# Designing a minibinder for a DUF4358 domain-containing protein

The target is a DUF4358 domain-containing protein from the Bacillus cereus group.

Target sequence: MKKVSILLITVCFFLTGCGEDPENTISNIASTIEKNTGIQNLHTLSLENAKKQFKISEEEVETFVVRTTYTDADLTEYGVFYVNDEKYLKDVKSKIKKHTQEVASRMKKVDNSYYDIAKEAVIKEKDNYIFYSIAENQEAMKTVFLGYFDQEQPKDK

Starting binder sequence: MKIRIVDPDGPNDPAYRRRARRKALAAIRRNKAELRRFEAAGALDGDTYDDDFAELLREELRK

Co-folded model of the target and the binder:
């Protein structure tokens, strides 16, 4: 049967200075994720709490967002990090992975339905950006993230 | 050099903060039974909640 290729039309790239500002890229990705998935009632995790949860440093991460629900019981969060240099990608991914493991460990204390969601956390890297999500619809979020960087499906691979 | 947070909700102003507080309280009340289960299991994470929301959570769960 036919495979549906993910094809994002990027005609909105008519903007001057296209794509080089990490803050604008992250803002656009976040807005598109929430618009396309219909997720509501997220807020931006403060810098203070994000530093505690992810233990990121200004040496490694230039800019980021973490969007999360107002309570632990809603169990929806995602983030996009712009890493200063590719040499830090592995360390920042490891810190994000550790955060998702800590969430899964807490959810396991509550019950298996929360644990099953958290243990399937997604972490994906593209162009010095790292996306992660813990959510029932995390695959839809991942698709939006990856699609932002892939305008057309490769022809010959 | 400083880490910069992207905030897609726009600038921090009194109307935004008041709306965020109302959303937090609504979410806590909607999830009160589940949040009590989280509390009893030791699964609440204080770093998830900004200080204002943590206070709201504590007050609501003790009622």
């Amino acid at each position: 049967m036919k495979k549906v290729s993910i094809l994002l039309i990027t005609v909105c790239f008519f903007l001057t200075g296209c794509g080089e500002d990490p803050e604008n890229t992250i803002s656009n990705i976040a807005s598109t994720i929430e618009k396309n998935t219909g997720i509501q009632n997220l807020h931006t995790l403060s810098l203070e709490n994000a530093k505690k949860q992810f233990k990121i440093s200004e040496e490694e991460v230039e800019t980021f967002v973490v969007r999360t629900t107002y309570t632990d019981a809603d169990l929806t969060e995602y983030g996009v990090f712009y890493v200063n240099d590719e040499k830090y990608l592995k360390d920042v991914k490891s810190k994000i992975k550790k955060h998702t493991q800590e969430v899964a460990s807490r959810m396991k204390k509550v019950d298996n339905s929360y644990y099953d969601i958290a243990k399937e956390a997604v972490i994906k890297e593209k162009d010095n950006y790292i996306f992660y999500s813990i959510a029932e619809n995390q695959e839809a979020m991942k698709t939006v993230f990856l699609g932002y960087f892939d305008q057309e499906q490769p022809k010959d691979k | 050099m400083k880490i910069r947070i992207v905030d897609p909700d726009g600038p921090n102003d009194p109307a935004y903060r008041r709306r965020a507080r109302r959303k937090a309280l609504a979410a806590i009340r909607r999830n009160k039974a589940e949040l009590r289960r989280f509390e009893a299991a030791g699964a609440l994470d204080g770093d998830t909640y900004d200080d204002d929301f943590a206070e709201l959570l504590r007050e609501e769960l003790r009622k």

Every structure and binding effect described here is a computational prediction rather than a measurement.

## The binder's first helix and nearby loops

Does substituting F38W, L44R and Y49N in the binder help or hurt? It hurts badly in the prediction, so the starting design remains the incumbent, the best so far. Binder F38 lies against target D72, A73, M107, V110 and Y114, while binder L44 and Y49 both meet target D72. The mutant has no reliable docked structure, and the blame cannot be divided among its substitutions.

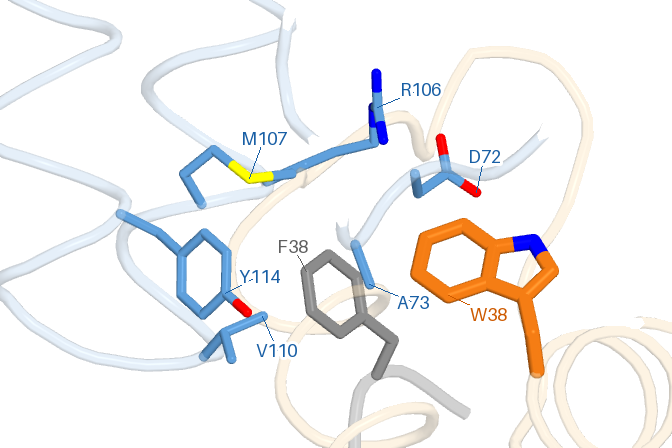
F38W, overlaid on the earlier pose near target D72, M107, V110 and Y114, with the old side chain gray, the new one orange and target residues blue. In every panel, a dashed line is a polar contact in that particular model; the text follows the consensus of the predictions, so the two can differ.

If a mutant with R4K, A24V and F38D were built, would it beat the incumbent? Probably not; it is predicted to fall far short, again without a dependable pose. Binder R4 forms salt bridges with target E23 and E62, and binder A24 touches target Y70. Putting aspartate into F38's largely hydrophobic site is a plausible culprit, but it is not tested alone.

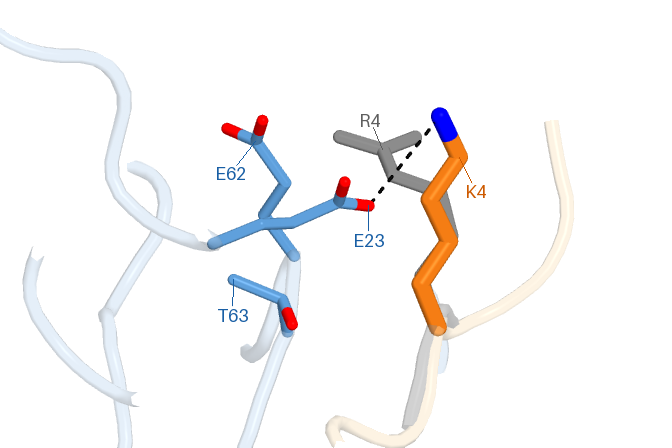
R4K beside target E23, E62 and T63.

Should R37L be considered a downgrade? Yes, a predicted downgrade. Leucine trades a salt bridge with target D111 for packing against target L75, M107, V110 and D111. The binder shifts, and its K23 and A24 leave target Y70, so the local gain may cost contact further along the helix.

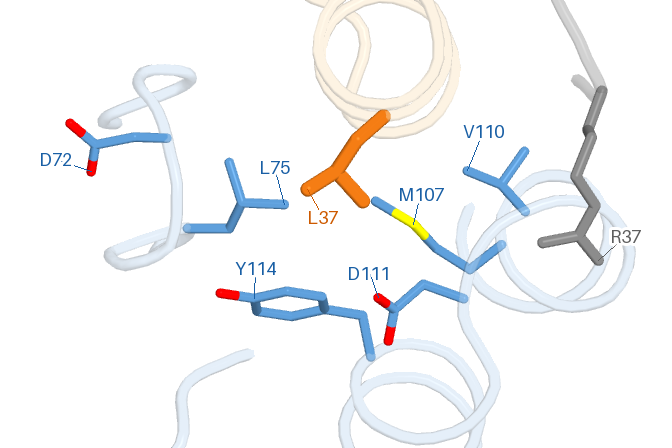
R37L near target L75, M107, V110 and D111, with the old binder overlaid on the new pose.

Is A24N expected to improve, impair or maintain binding? It likely maintains it, and the incumbent stays. Asparagine rests against target Y70 as alanine does, and its amide finds no hydrogen-bond partner on the target.

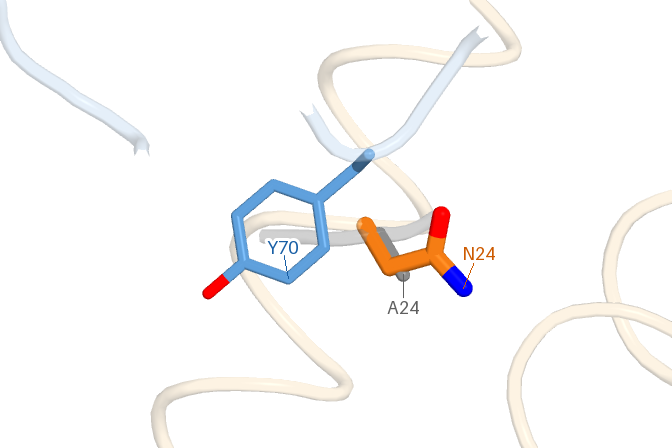
A24N next to target Y70.

Does R18A help or hurt? Neither, by the prediction, so it is not kept. Neither side chain has a lasting contact with the target, which probably explains why this helix position can lose its charge.

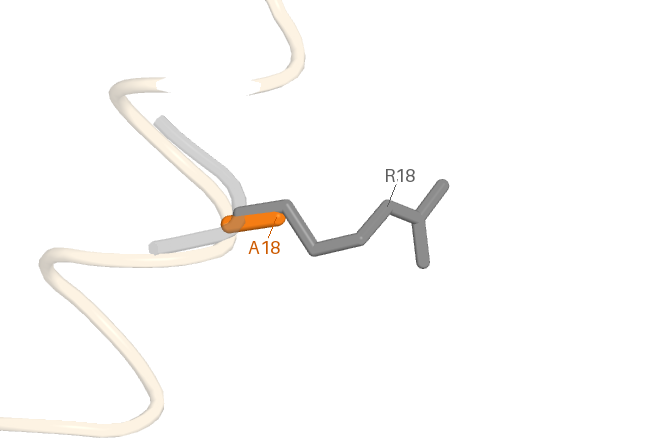
R18A, with no target residue close enough to draw.

Would a mutant carrying I3S, A24L and A43E outdo the incumbent? Probably not; it is predicted to be far weaker and has no trustworthy pose. Binder I3 nestles among target L47, S57, E58 and F64, where small, polar serine would offer little hydrophobic surface. The substitutions beside target Y70 (A24L) and R106 (A43E) could also contribute.

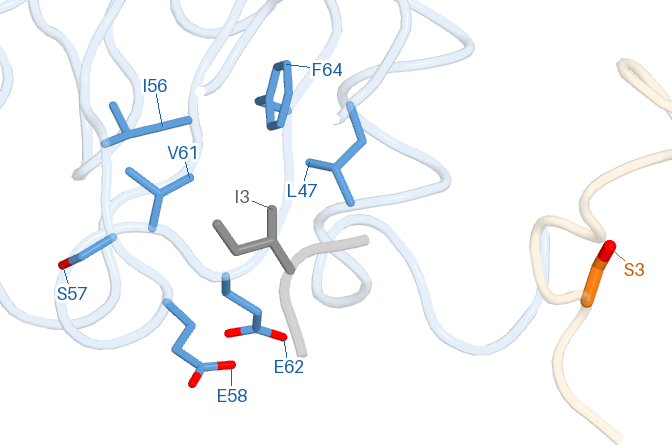
I3S, overlaid on the earlier pose near target L47, S57, E58 and F64.

## The N-terminal loop and the target surface around F64 and T44

Is the combination of I5L, E34K and T48S a downgrade? No, it is a predicted upgrade, and this mutant becomes the incumbent. Binder L5 keeps target F64 and exchanges target S46 and L47 for T44, while binder S48 preserves a hydrogen bond to target D72. Binder E34 only touches target A73, whereas lysine adds a hydrogen bond to target Y114 and a salt bridge to target D111, which binder R37 gives up. A positive charge seems suited to that acidic neighbor, though no substitution can be credited alone.

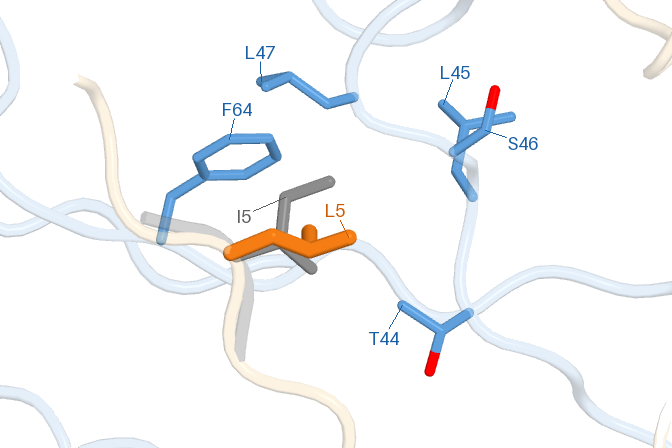
I5L among target T44, S46, L47 and F64.

Do I3V, F38V and D47E together improve, impair or maintain binding? They likely impair it severely. Binder E47 keeps its backbone hydrogen bond to target Q53, but both valines cover less than the residues they replace. V3 retains only target F64, and V38 only target V110. Too little hydrophobic bulk at these sites is a reasonable inference.

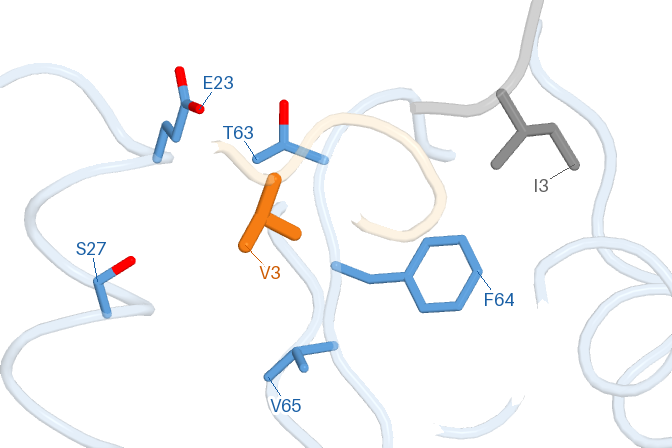
I3V near target E23, T63, F64 and V65, with the old binder overlaid on the new pose.

Does a mutant with K2M, I3W and F53T help or hurt? Neither; predicted binding is about level, and the incumbent stands. Binder position 2 grazes target E58 and E62 either way. Tryptophan keeps I3's partners, reaches target K51 and hydrogen-bonds to target E58. Binder T53, however, loses phenylalanine's contact with target H43 and only brushes target Y70. Gains and losses may cancel.

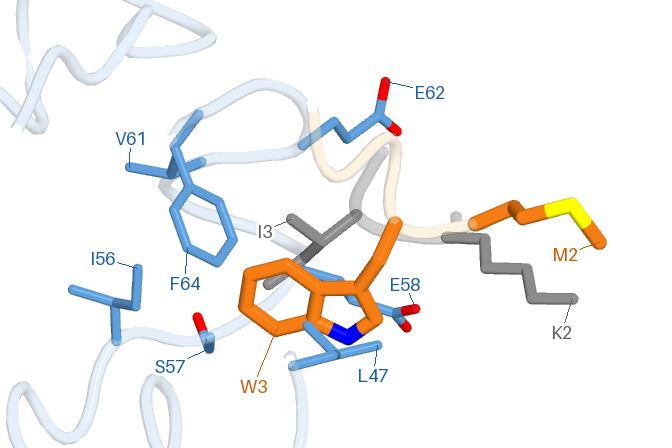
I3W and K2M near target L47, I56, E58, E62 and F64.

If P11R were built, would it beat the incumbent? Most likely, yes, and this predicted gain is carried forward. Proline has no steady partner, while arginine lies against target T44 and S46 and hydrogen-bonds to T44's backbone. Binder D9 also takes over from binder D7 in bonding to T44. Both the new contact and a loop freed of proline's constraint could help.

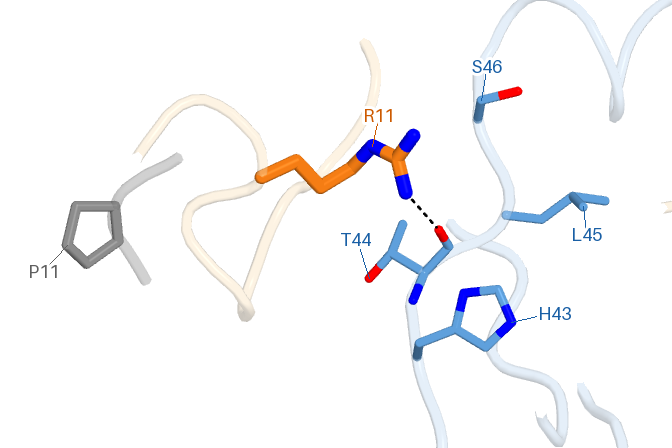
P11R beside target H43, T44 and S46, with the old binder overlaid on the new pose.

Should R11Q count as a downgrade? No, it is predicted to be a lateral move, and arginine stays. Glutamine loses the packing against target T44 and S46 but keeps the hydrogen bond to T44's backbone, suggesting that positive charge is dispensable here.

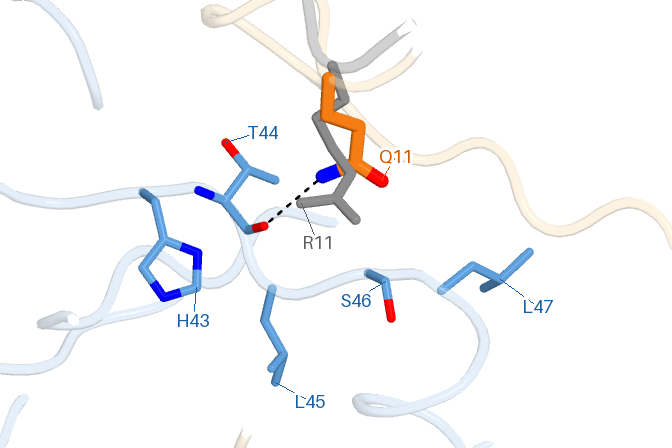
R11Q beside target H43, T44 and S46.

Does R11E improve, impair or maintain binding? It likely maintains it, leaving the incumbent in place. Glutamate still touches target T44 and is modelled bonding to its backbone. With positive, neutral and negative residues faring alike, that shared bond, or simply the absence of proline, seems to matter more than charge.

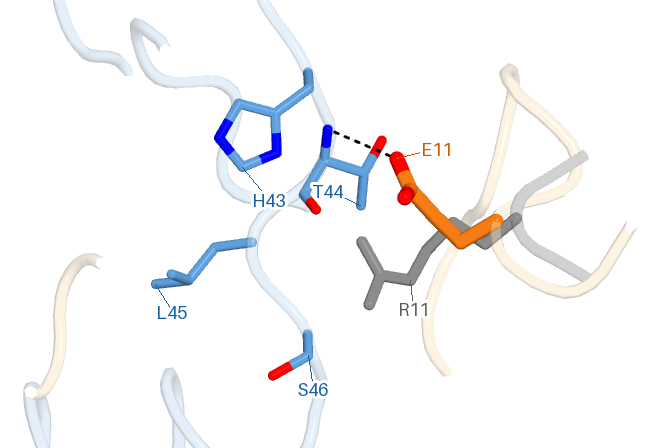
R11E beside target H43, T44 and S46.

## Target Y70 to D74 and the adjoining loops

Does A24V on its own help or hurt? It helps in the prediction and joins the incumbent. Valine meets target Y70, as alanine does, and may present a better hydrophobic surface to the ring than alanine or asparagine. Elsewhere, binder L35 gains target D72 while binder N31 loses its hydrogen bond to target D74, so the contacts offer no simple explanation. The earlier failure with A24V probably came from its companion substitutions.

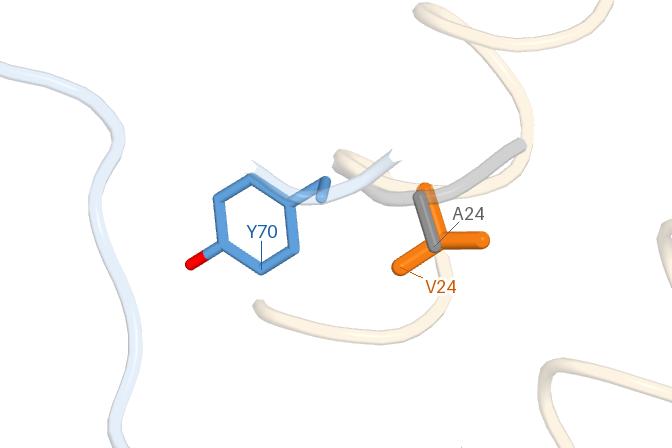
A24V next to target Y70.

Would a mutant with A43R, L44N and D45W beat the incumbent? Probably not; it is expected to fall far short. Binder R43 gains a salt bridge to target D72 but sits near the like charge of target R106. Binder N44 loses leucine's contact with D72. Binder W45 touches D72 but forfeits aspartate's salt bridge to R106 and hydrogen bond to target Q53. Together they appear to spoil the loop's match to the target's charges.

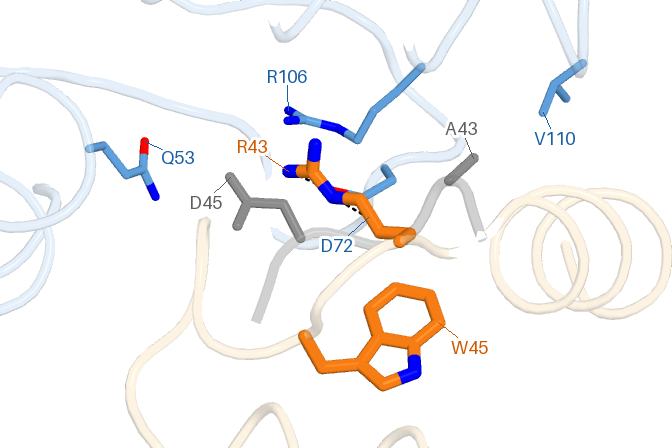
A43R and D45W near target Q53, D72, R106 and V110.

Is the combination of D9I, R11N and K23R a downgrade? Yes, a large one in the prediction. Binder N11 still bonds to target T44, and binder R23 still touches target Y70. Isoleucine can only lean on target R67, abandoning D9's salt bridge there and its hydrogen bonds to T44. That loss is the leading suspect, although it is not isolated.

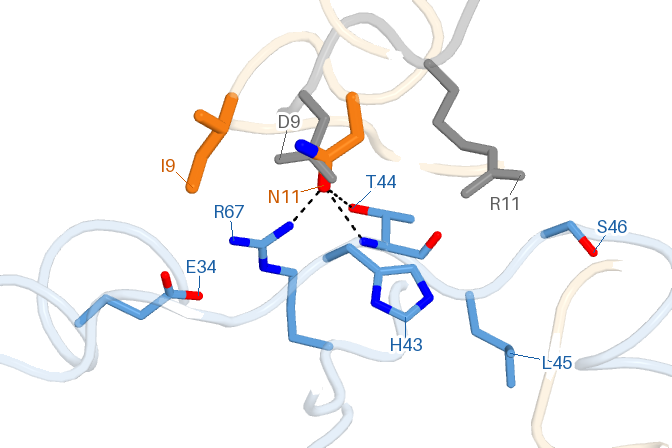
R11N and D9I near target H43, T44, S46 and R67.

Does L35Y improve, impair or maintain binding? It likely impairs it greatly. Leucine fits against target T71, D72 and A73. Tyrosine adds a hydrogen bond to T71 but loses D72, and binder N31, A43 and L44 each lose a contact too. The larger ring may wedge this part of the interface apart.

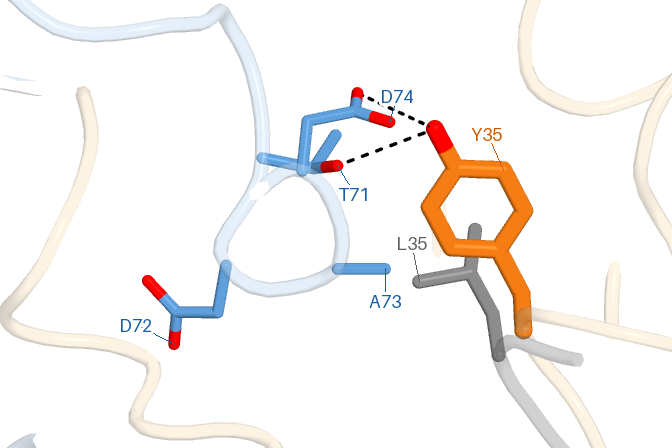
L35Y beside target T71, D72, A73 and D74.

Does P8K help or hurt? It is predicted to hurt. Proline only skims target T44 and V65, whereas binder K8 hydrogen-bonds to target S27, S31 and T44 and touches target A30 and R67. These added contacts do not explain the decline; lost loop rigidity or repulsion from R67 might.

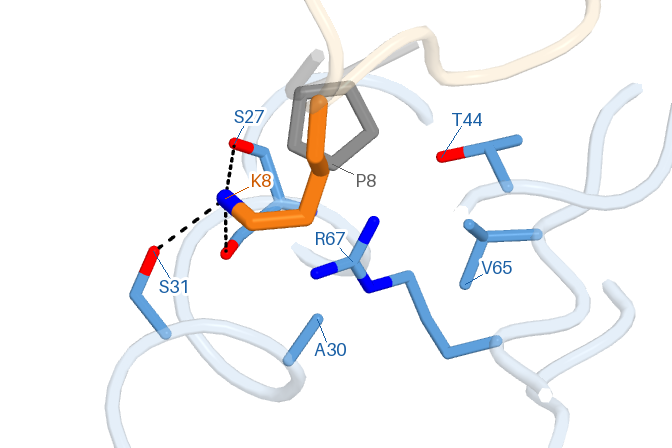
P8K near target S27, A30, S31, T44 and R67.

If D47P were built, would it beat the incumbent? Probably not; it is predicted to be much weaker. Binder D47 touches target K52, and its backbone hydrogen-bonds to target N49 and Q53. Proline keeps only the N49 bond, and binder D45 also lets go of Q53. Proline has no backbone NH and restricts the loop's shape, either of which could disrupt this network.

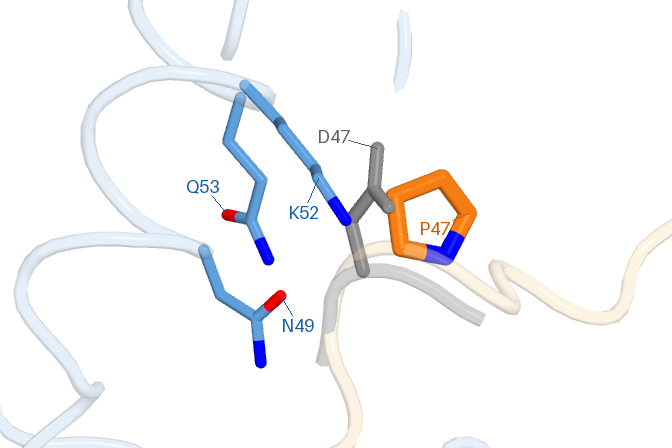
D47P beside target N49, K52 and Q53.

## What this target wants from a binder

The best design carries I5L, P11R, A24V, E34K and T48S. It is predicted to bind far better than the start, with a confidently modelled interface.

Final binder sequence: MKIRLVDPDGRNDPAYRRRARRKVLAAIRRNKAKLRRFEAAGALDGDSYDDDFAELLREELRK

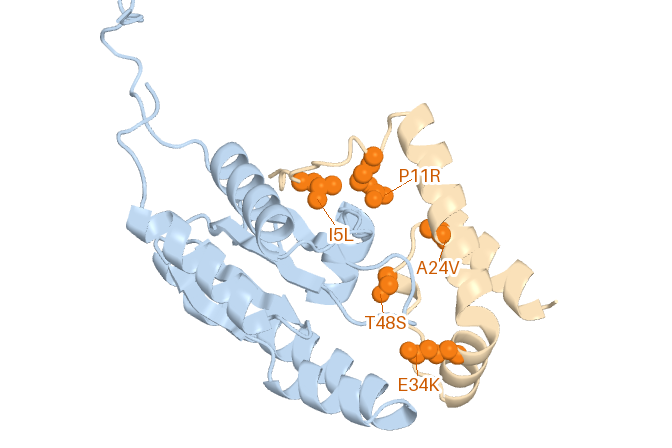
The final complex, with the target pale blue, the binder pale orange and the side chains that differ from the start as orange spheres.

The predictions favor an extended N-terminal segment along the target's strand, with backbone bonds from binder R4 and V6 to target F64. Binder position 3 appears to need a large hydrophobic side chain, with L5 packing nearby and R4 pairing with target E23 and E62. They also favor aspartate at binder position 9 facing target R67, proline at 8, and a long polar residue of any charge at 11 reaching target T44.

Along the binder's first helix, they favor V24 against target Y70, L35 against target T71 to A73, and F38 against target M107, V110 and Y114. K34, bonded to target Y114, belongs to a favorable combination, and arginine is preferred to leucine at 37. In the following loop, binder L44 and Y49 hold target D72, D45 pairs with target R106, and D47 bonds to target N49 and Q53.

The predictions argue against tyrosine at binder position 35, proline at 47 and lysine at 8. Less certainly, since the evidence comes from combined substitutions, they discourage shrinking I3 or F38 and removing the charge of D9 or D45. Extra contacts alone do not ensure better predicted binding.